The starting design is a 93-residue helical minibinder that lies against its target, a DNA polymerase beta domain protein region from Pseudanabaena, mainly through its second and third helices. All structures and binding effects described here are computed, not measured.

Target sequence: MISSHDLQTYIAGAKQRQRQKQILLDDRYELLQTVAQKGAEILKTDFAAHKVWLFGSGLRRDLIHVESDVDLAVEGLAEASYFRAVSRLLDLNANVSVDLVMLDDASENLRDRIIREGKEL

Starting binder sequence: GREEAERAVARLVARLTKTRRRRRIRRHAARQIRRIGGDEAALVRFARDNGEALQKIHRRDARLAELMDEIRAAGVRSDEEFIRLLARELRRQ

A model of the two together, with the target as the first chain:
């Protein structure tokens, strides 16, 4: 049988765990923004890319989980540079992966969503 | 315990969802190698220009065995239990 004291202890613990989870999610969100911005800078300055977008779960705080990663789309990246670009993006943070989409390789639906809903960096 | 197993499976699933990146990388490589064909000099240039980058990408993706060890250490000993946890996490995605 669960006592009133035991129930209050459980509720207090659940509230503390929720606060800790929110702190972690906020930290993850800010980390992903930082990695995305640095990634866009690398793509533009070192690889001559024209435009870069952040898309996917990193766009919004309510879409993030503690292991969310960065999705970037790029316009103007030479195909021959793709692997070196991905390698450089992965060097930004050992705990954050980056998926890089060349916009010309995206399906029309994905391309439209990126342009319409993505955040140009 | 169970919470540790659930977290370890979630990390495995997060790593497996990066399979899209792995397929994309493989597609780009296959396309470039196909254009090279039998041109030995071009193949050598491709390997020289991209080898280090591809090895680094591969190393970042080679964590799967470690994650399986973490799942086993969390107490998931049967294949059936592992498959149930994996399926639940994949449906949540």
């Amino acid at each position: 049988m669960i006592s009133s004291h035991d129930l209050q202890t459980y509720i207090a613990g659940a509230k503390q765990r929720q606060r800790q989870k929110q702190i972690l999610l906020d930290d993850r969100y800010e980390l992903l923004q930082t990695v995305a911005q640095k990634g866009a800078e690398i793509l533009k300055t070192d690889f001559a890319a024209h435009k870069v977008w952040l898309f996917g779960s990193g766009l919004r705080r309510d879409l993030i989980h503690v292991e969310s990663d960065v999705d970037l789309a790029v316009e103007g990246l030479a195909e021959a540079s793709y692997f070196r670009a991905v390698s450089r993006l992965l060097d930004l943070n050992a705990n954050v992966s980056v998926d890089l989409v060349m916009l010309d390789d995206a399906s029309e639906n994905l391309r439209d969503r990126i342009i319409r809903e993505g955040k140009e960096l | 315990g169970r919470e540790e197993a659930e977290r370890a499976v979630a990390r495995l699933v997060a790593r497996l969802t990066k399979t899209r990146r792995r397929r994309r990388i493989r597609r780009h490589a296959a396309r470039q190698i196909r254009r090279i064909g039998g041109d030995e000099a071009a193949l050598v240039r491709f390997a020289r220009d991209n080898g280090e980058a591809l090895q680094k990408i591969h190393r970042r993706d080679a964590r799967l065995a470690e994650l399986m060890d973490e799942i086993r250490a969390a107490g998931v000993r049967s294949d059936e239990e592992f498959i149930r946890l994996l399926a639940r996490e994949l449906r949540r995605q």

Binder residues Ile25, His28, Ala29, Phe46, Asn50, Ala53 and Leu54 surround target Phe83. Arginines on helix 2 form salt bridges with target Glu79, Asp99 and Asp105, while binder Lys56 and Arg60 on helix 3 reach the region around target Leu90.

## Variant 1

Does Asn50→Gln strengthen or weaken the complex with the target?

Prediction: It strengthens the complex. Both amides pack against target Phe83 from helix 3, but glutamine is a carbon longer. Nearby, binder Asp49 gains packing with target Arg84, and binder Ala53 shifts from target Phe83 and Arg84 toward Val86, so the extra length may seat the helix better. Gln50 enters the parent sequence, the design on which further mutations are made.

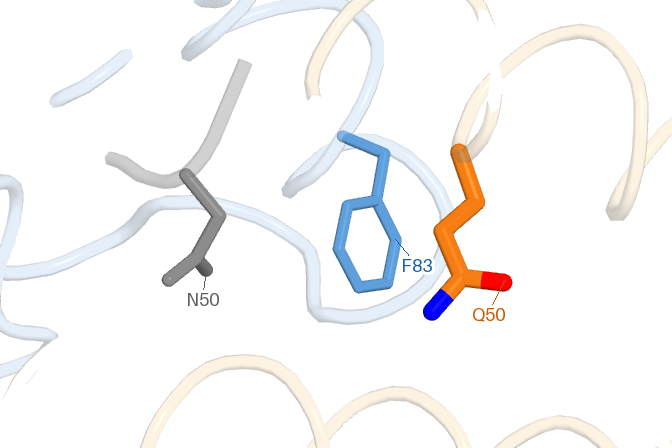
Asn50→Gln beside target Phe83, with the old side chain gray, the new one orange and the target blue. Throughout, dashed lines are the polar contacts of just the one model drawn; the text follows the consensus of the predictions, so the two can differ.

## Variant 2

Does Lys56→Arg strengthen the binding of the binder to the target?

Prediction: No, binding gets much weaker. Lys56 on helix 3 hydrogen-bonds to target Ser87, touches Leu90 and forms a salt bridge with Asp91. Arginine keeps the charge, yet the variant has no reliable placement on the target. Its broader tip may fit poorly in this parent.

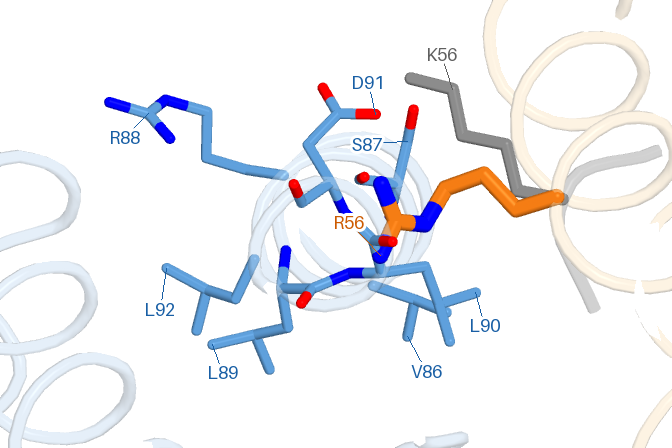
Lys56→Arg overlaid on the parent pose, near target Ser87, Leu90 and Asp91.

## Variant 3

Would Arg21→Phe likely compromise the hold of the binder on the target?

Prediction: Yes, it likely would. Arg21 on helix 2 hydrogen-bonds to target Ser97 and the Val98 backbone and rests against Asp99. Phenylalanine cannot make those bonds and finds no lasting contact here, which probably accounts for the loss.

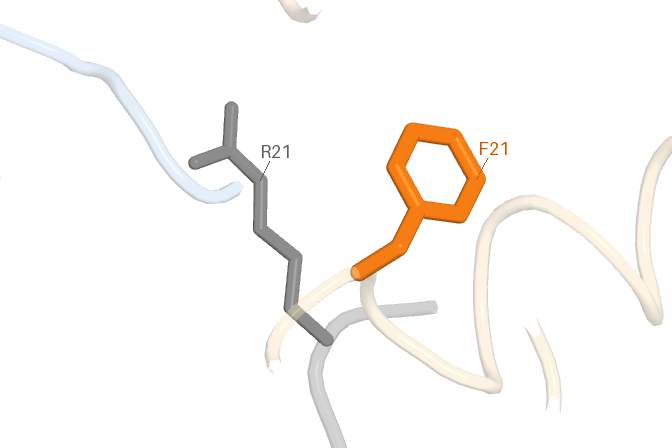
Arg21→Phe, with no target residue close enough to be drawn.

## Variant 4

Does Arg21→Phe + Asp49→Glu + Arg59→Ser favour binding or disfavour it?

Prediction: It strongly disfavours binding. Besides removing the hydrogen bonds of binder Arg21, it alters two helix 3 residues: Asp49, which pairs with target Arg84, and Arg59, which bonds to the backbone of target Leu90. No dependable complex emerges, and the blame cannot be divided.

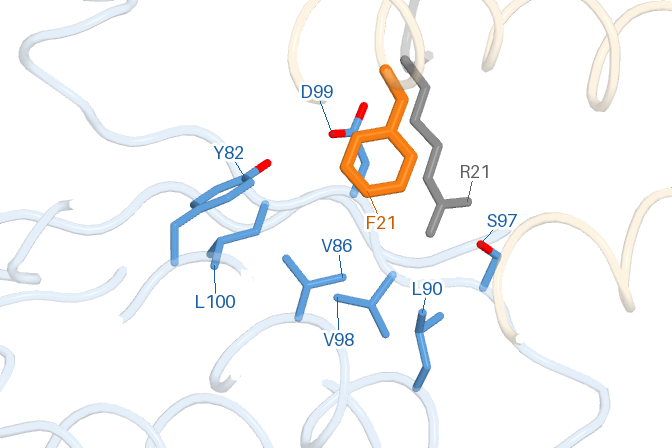
Arg21→Phe with target Ser97, Val98 and Asp99.

## Variant 5

Does Leu85→Ala strengthen or weaken the complex?

Prediction: It weakens it greatly. Binder Leu85 on helix 5 has no persistent target contact, so interface contacts do not explain why the variant lacks a clear pose. Shrinking a leucine may undermine the binder's own hydrophobic packing.

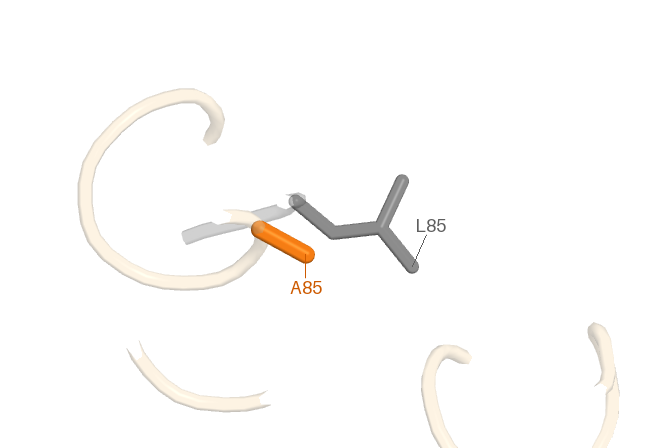
Leu85→Ala overlaid on the parent pose, with no target residue nearby.

## Variant 6

Does Glu52→Asp + Ala53→Met + Lys56→Pro strengthen binding to the target?

Prediction: No, binding gets far weaker. All three parent residues lie by target Ser87, Glu52 only grazing it, and the variant's position is uncertain. Proline removes the salt bridge to target Asp91 and may distort helix 3, while methionine may crowd target Val86. Neither effect is isolated.

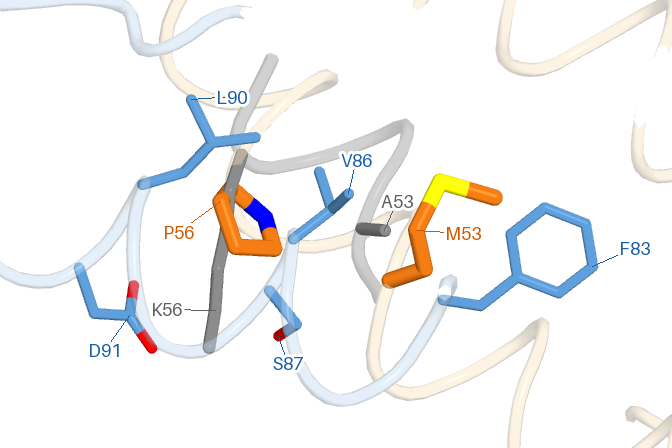
Lys56→Pro and Ala53→Met with target Val86, Ser87 and Asp91.

## Variant 7

Would Arg24→Tyr likely compromise the binder's hold?

Prediction: Yes, severely. Arg24 on helix 2 forms a salt bridge with target Asp99 and lies against Val101. With tyrosine, no convincing pose is found, which suggests that a neutral ring cannot stand in for the charge pair.

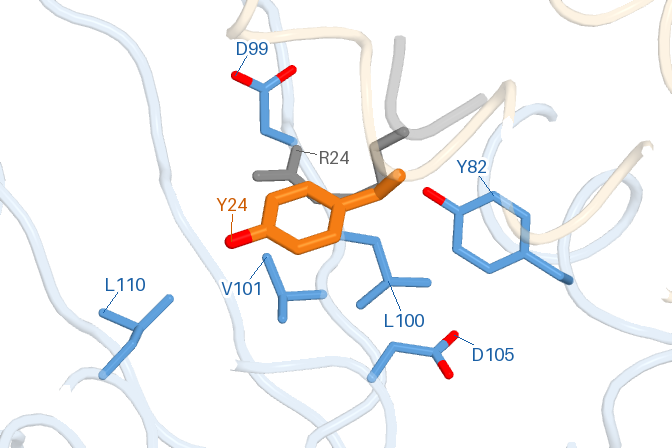
Arg24→Tyr with target Tyr82, Asp99 and Val101.

## Variant 8

Does Arg21→Leu favour binding or disfavour it?

Prediction: It disfavours binding heavily. Leucine, like phenylalanine, has no side-chain donor for target Ser97 or the Val98 backbone, and the binder cannot be placed reliably. The contacts do not explain why leucine fares worse than the ring.

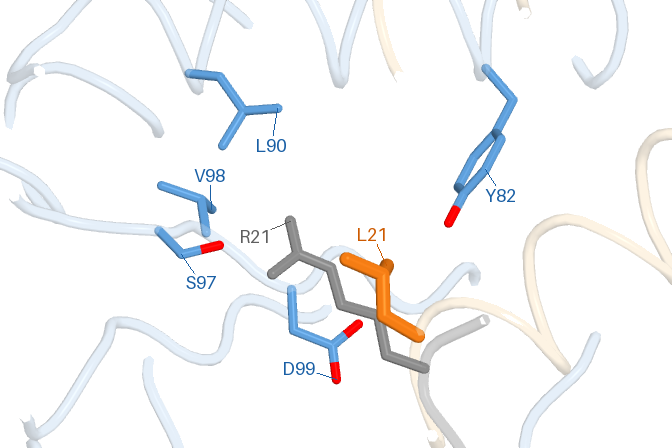
Arg21→Leu with target Ser97, Val98 and Asp99.

## Variant 9

Does Ala53→Arg strengthen or weaken the complex?

Prediction: It weakens it sharply. The methyl group of Ala53 sits against target Val86 and Ser87, where helix 3 meets a target helix. There is probably too little room for a long, charged side chain, and the variant has no well-defined pose.

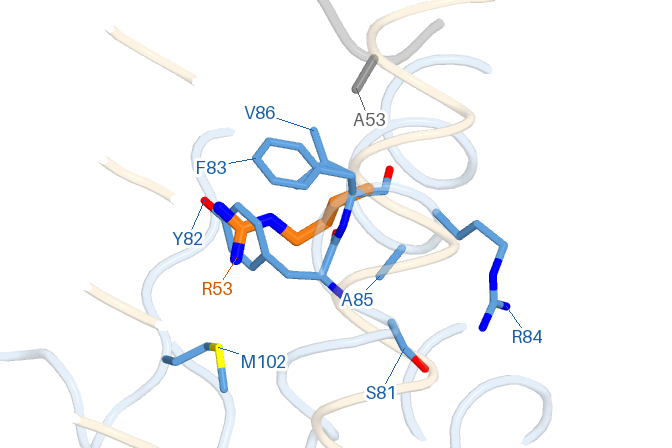
Ala53→Arg overlaid on the parent pose, near target Phe83, Arg84 and Val86.

## Variant 10

Does Arg21→Glu strengthen binding to the target?

Prediction: No, binding gets much weaker. Glutamate removes the donors that serve target Ser97 and Val98, and its negative charge may repel target Asp99. No trustworthy arrangement of the two proteins results.

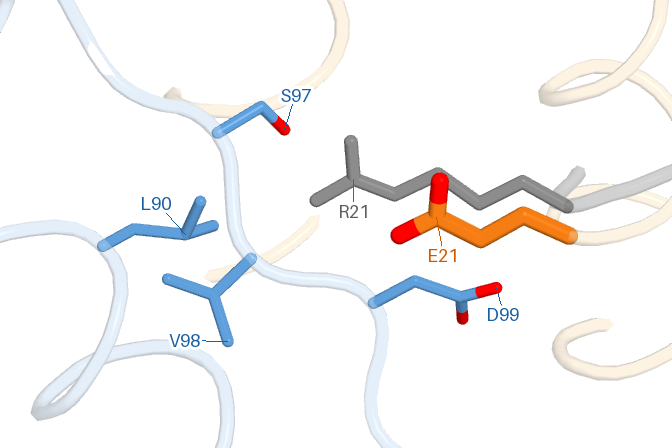
Arg21→Glu with target Leu90, Ser97, Val98 and Asp99.

## Variant 11

Would Ala29→Leu likely compromise the binder's hold?

Prediction: Unlikely; the hold would probably tighten greatly. Both residues touch target Phe83 from helix 2, but leucine offers the ring more hydrophobic surface. Changes elsewhere may also help: binder Arg20 gains a salt bridge with target Asp99, and binder Gln50 a bond to the backbone of target Ala80, although binder Lys56 loses its bond to target Ser87. Leu29 joins the parent sequence.

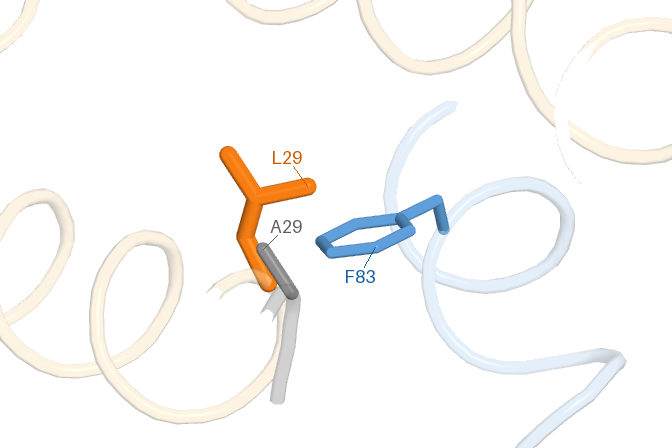
Ala29→Leu beside target Phe83.

## Variant 12

Does Arg24→His + Arg35→Met + Gln50→Ile favour binding or disfavour it?

Prediction: It strongly disfavours binding. His24 trades the salt bridge with target Asp99 for hydrogen bonds to Tyr82, Asp99 and the Leu100 backbone. Binder Met35 merely touches target Glu79, where arginine pairs with its charge. Binder Ile50 still packs against target Phe83 but gives up the bonds to the Ala80 and Phe83 backbone. These polar losses plausibly add up, though none is tested separately.

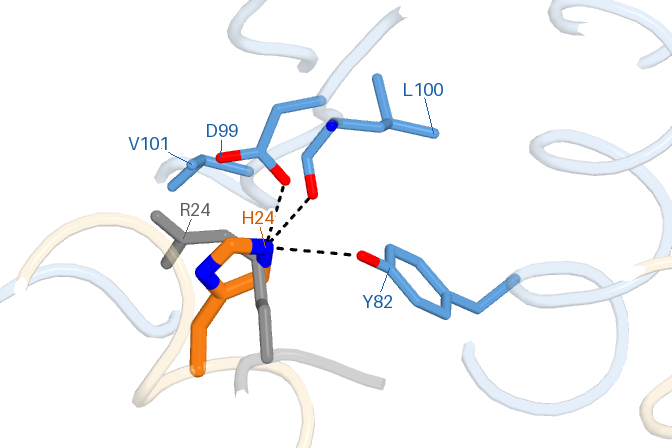
Arg24→His with target Tyr82, Asp99, Leu100 and Val101.

## Variant 13

Does Arg20→Gly + Phe46→Lys + Arg60→Met strengthen or weaken the complex?

Prediction: It weakens it greatly. In the parent, Arg20 pairs with target Asp71 and Asp99, Phe46 meets target Phe83, and Arg60 bonds to the target backbone at Leu90, Asn93, Ala94 and Val96. The variant removes both arginines' donors and puts a charge in the hydrophobic cluster. Any of these changes could explain its unsettled pose.

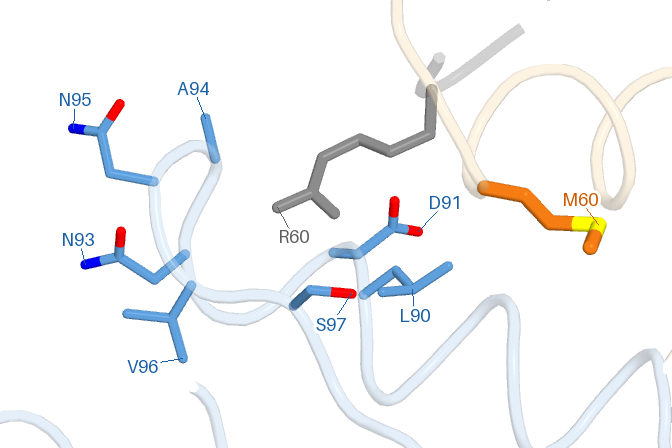
Arg60→Met overlaid on the parent pose, near target Leu90, Asn93, Ala94 and Val96.

## Variant 14

Does Arg20→Pro + Arg21→Phe + Lys56→Arg strengthen binding to the target?

Prediction: Yes, it strengthens binding. Pro20 gives up the salt bridges to target Asp71 and Asp99. Binder Phe21 loses the bond to target Ser97 but now packs against Val86, Val98 and Asp99. Binder Arg56 exchanges the salt bridge with target Asp91 for a hydrogen bond to Ser87.

Phe21 and Arg56 each do harm alone in an earlier parent, so context appears to matter. Proline near the start of helix 2 may help the ring reach the target's valines, but no single mutation can be credited. All three enter the parent sequence.

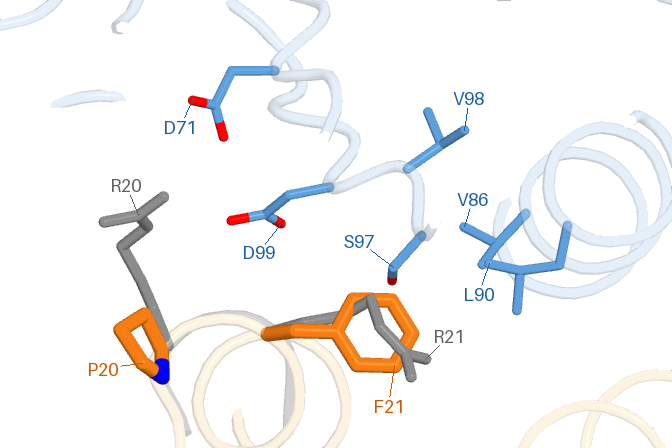
Arg21→Phe and Arg20→Pro with target Asp71, Val86, Val98 and Asp99.

## Variant 15

Would Phe21→Arg + Leu29→Ala + Gln50→Asn likely compromise the binder's hold?

Prediction: Unlikely; the hold probably stays about the same. Arg21 regains its bond to target Ser97. Binder Ala29 packs against target Phe83, which Leu29 only grazes in this parent, and binder Asn50 keeps that ring contact without glutamine's backbone bonds. Gains and losses may cancel. This variant differs from the start only by Pro20 and Arg56, suggesting that the pair achieves much by itself. The parent sequence is unchanged.

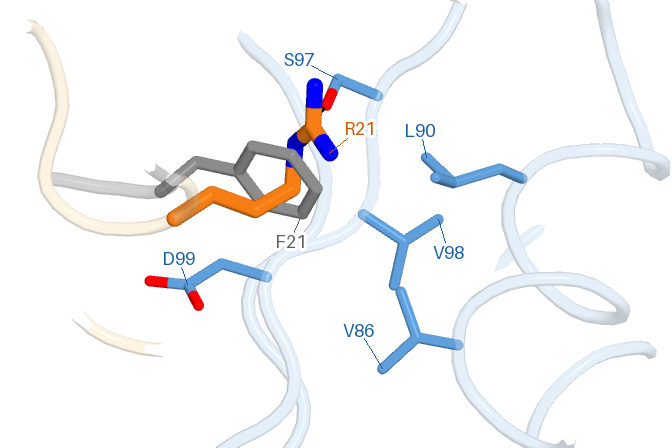
Phe21→Arg with target Leu90, Ser97, Val98 and Asp99.

## Variant 16

Does Pro20→Val + Gln50→Arg + Leu54→Ile favour binding or disfavour it?

Prediction: It disfavours binding heavily. Binder Gln50 bonds to the target backbone at Ala80, Tyr82 and Phe83, Leu54 rests on target Phe83, and Pro20 just brushes target Asp99. The variant has no reliable pose. Arginine and branched isoleucine may fit badly around the ring, or valine may alter the start of helix 2.

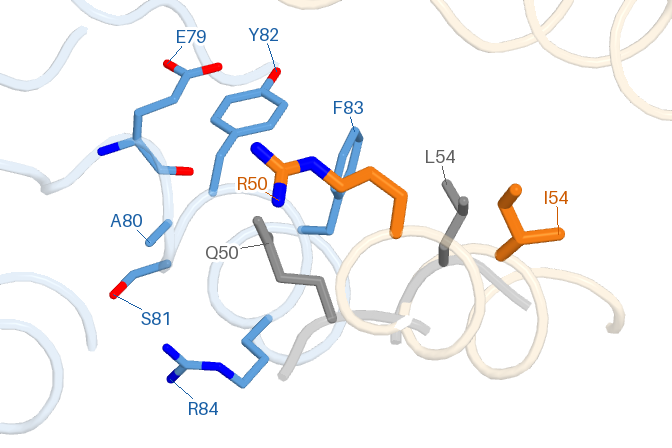
Gln50→Arg and Leu54→Ile overlaid on the parent pose, near target Ala80, Tyr82 and Phe83.

## Variant 17

Does Ile57→Met strengthen or weaken the complex?

Prediction: It weakens it. Ile57 on helix 3 covers target Phe83, Val86, Ser87 and Leu90. Methionine keeps only Phe83 and Val86, and binder Phe21 loses contact with target Val98. A branched side chain seems to fill this patch better than a slender, flexible one.

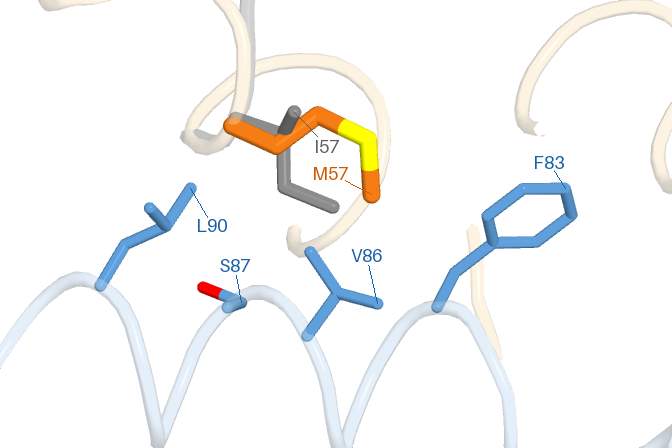
Ile57→Met with target Phe83, Val86, Ser87 and Leu90.

## Variant 18

Does Arg27→Tyr strengthen binding to the target?

Prediction: No, binding stays about the same. Arg27 on helix 2 hardly reaches target Asp105, whereas tyrosine packs against it. A ring against an acidic side chain probably adds little, and the mutation is not kept.

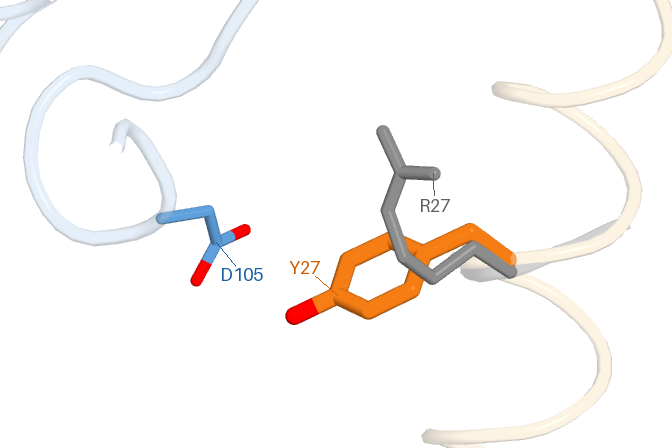
Arg27→Tyr beside target Asp105.

## Variant 19

Would Asp49→Glu likely compromise the binder's hold?

Prediction: Unlikely; the hold probably stays the same. Either acid on helix 3 makes a backbone hydrogen bond with target Arg84, so side-chain length appears to matter little here. The parent sequence keeps Asp49.

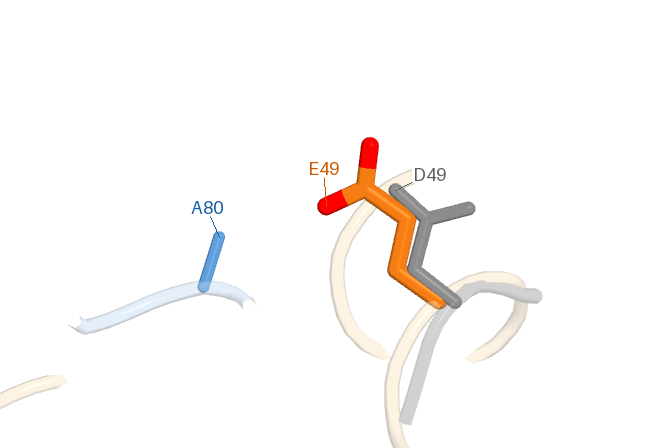
Asp49→Glu near target Ala80.

## What the target wants

The best design is variant 14, predicted to bind far better than the start. It carries Arg20→Pro + Arg21→Phe + Ala29→Leu + Asn50→Gln + Lys56→Arg.

Final binder sequence: GREEAERAVARLVARLTKTPFRRRIRRHLARQIRRIGGDEAALVRFARDQGEALQRIHRRDARLAELMDEIRAAGVRSDEEFIRLLARELRRQ

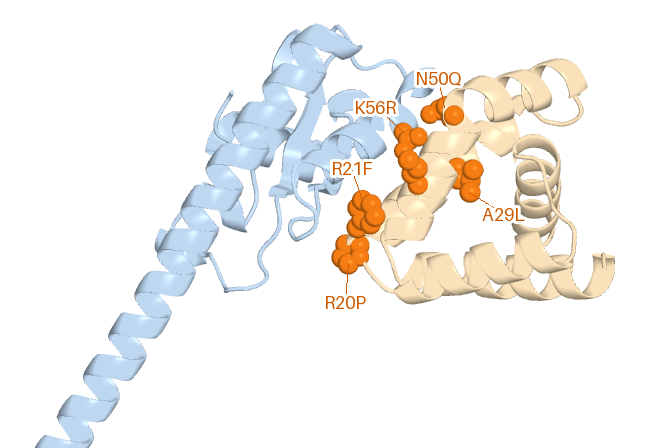
The final complex, with the target pale blue, the binder pale orange and side chains that differ from the start as orange spheres.

The predictions favour a largely hydrophobic enclosure for target Phe83, built from binder Ile25, His28, Phe46 and Leu54, a small Ala53 and a branched Ile57. Binder Leu29 and Gln50 each help when introduced, and the glutamine combines packing with bonds to the target backbone.

Around this centre, they favour positive charges and hydrogen-bond donors: binder Arg24 for target Asp99, Arg31 for target Glu79 and Asp105, and Arg60 for the target backbone from Leu90 to Val96. Binder positions 21 and 56 depend on context. Arginine and lysine, respectively, are preferred in an early parent, while phenylalanine and arginine succeed in a design that also carries Pro20.

The predictions argue against bulk at binder position 53, an acid or leucine at 21, loss of the charge at 24, methionine at 57, and shrinking Leu85, which seems to matter without touching the target.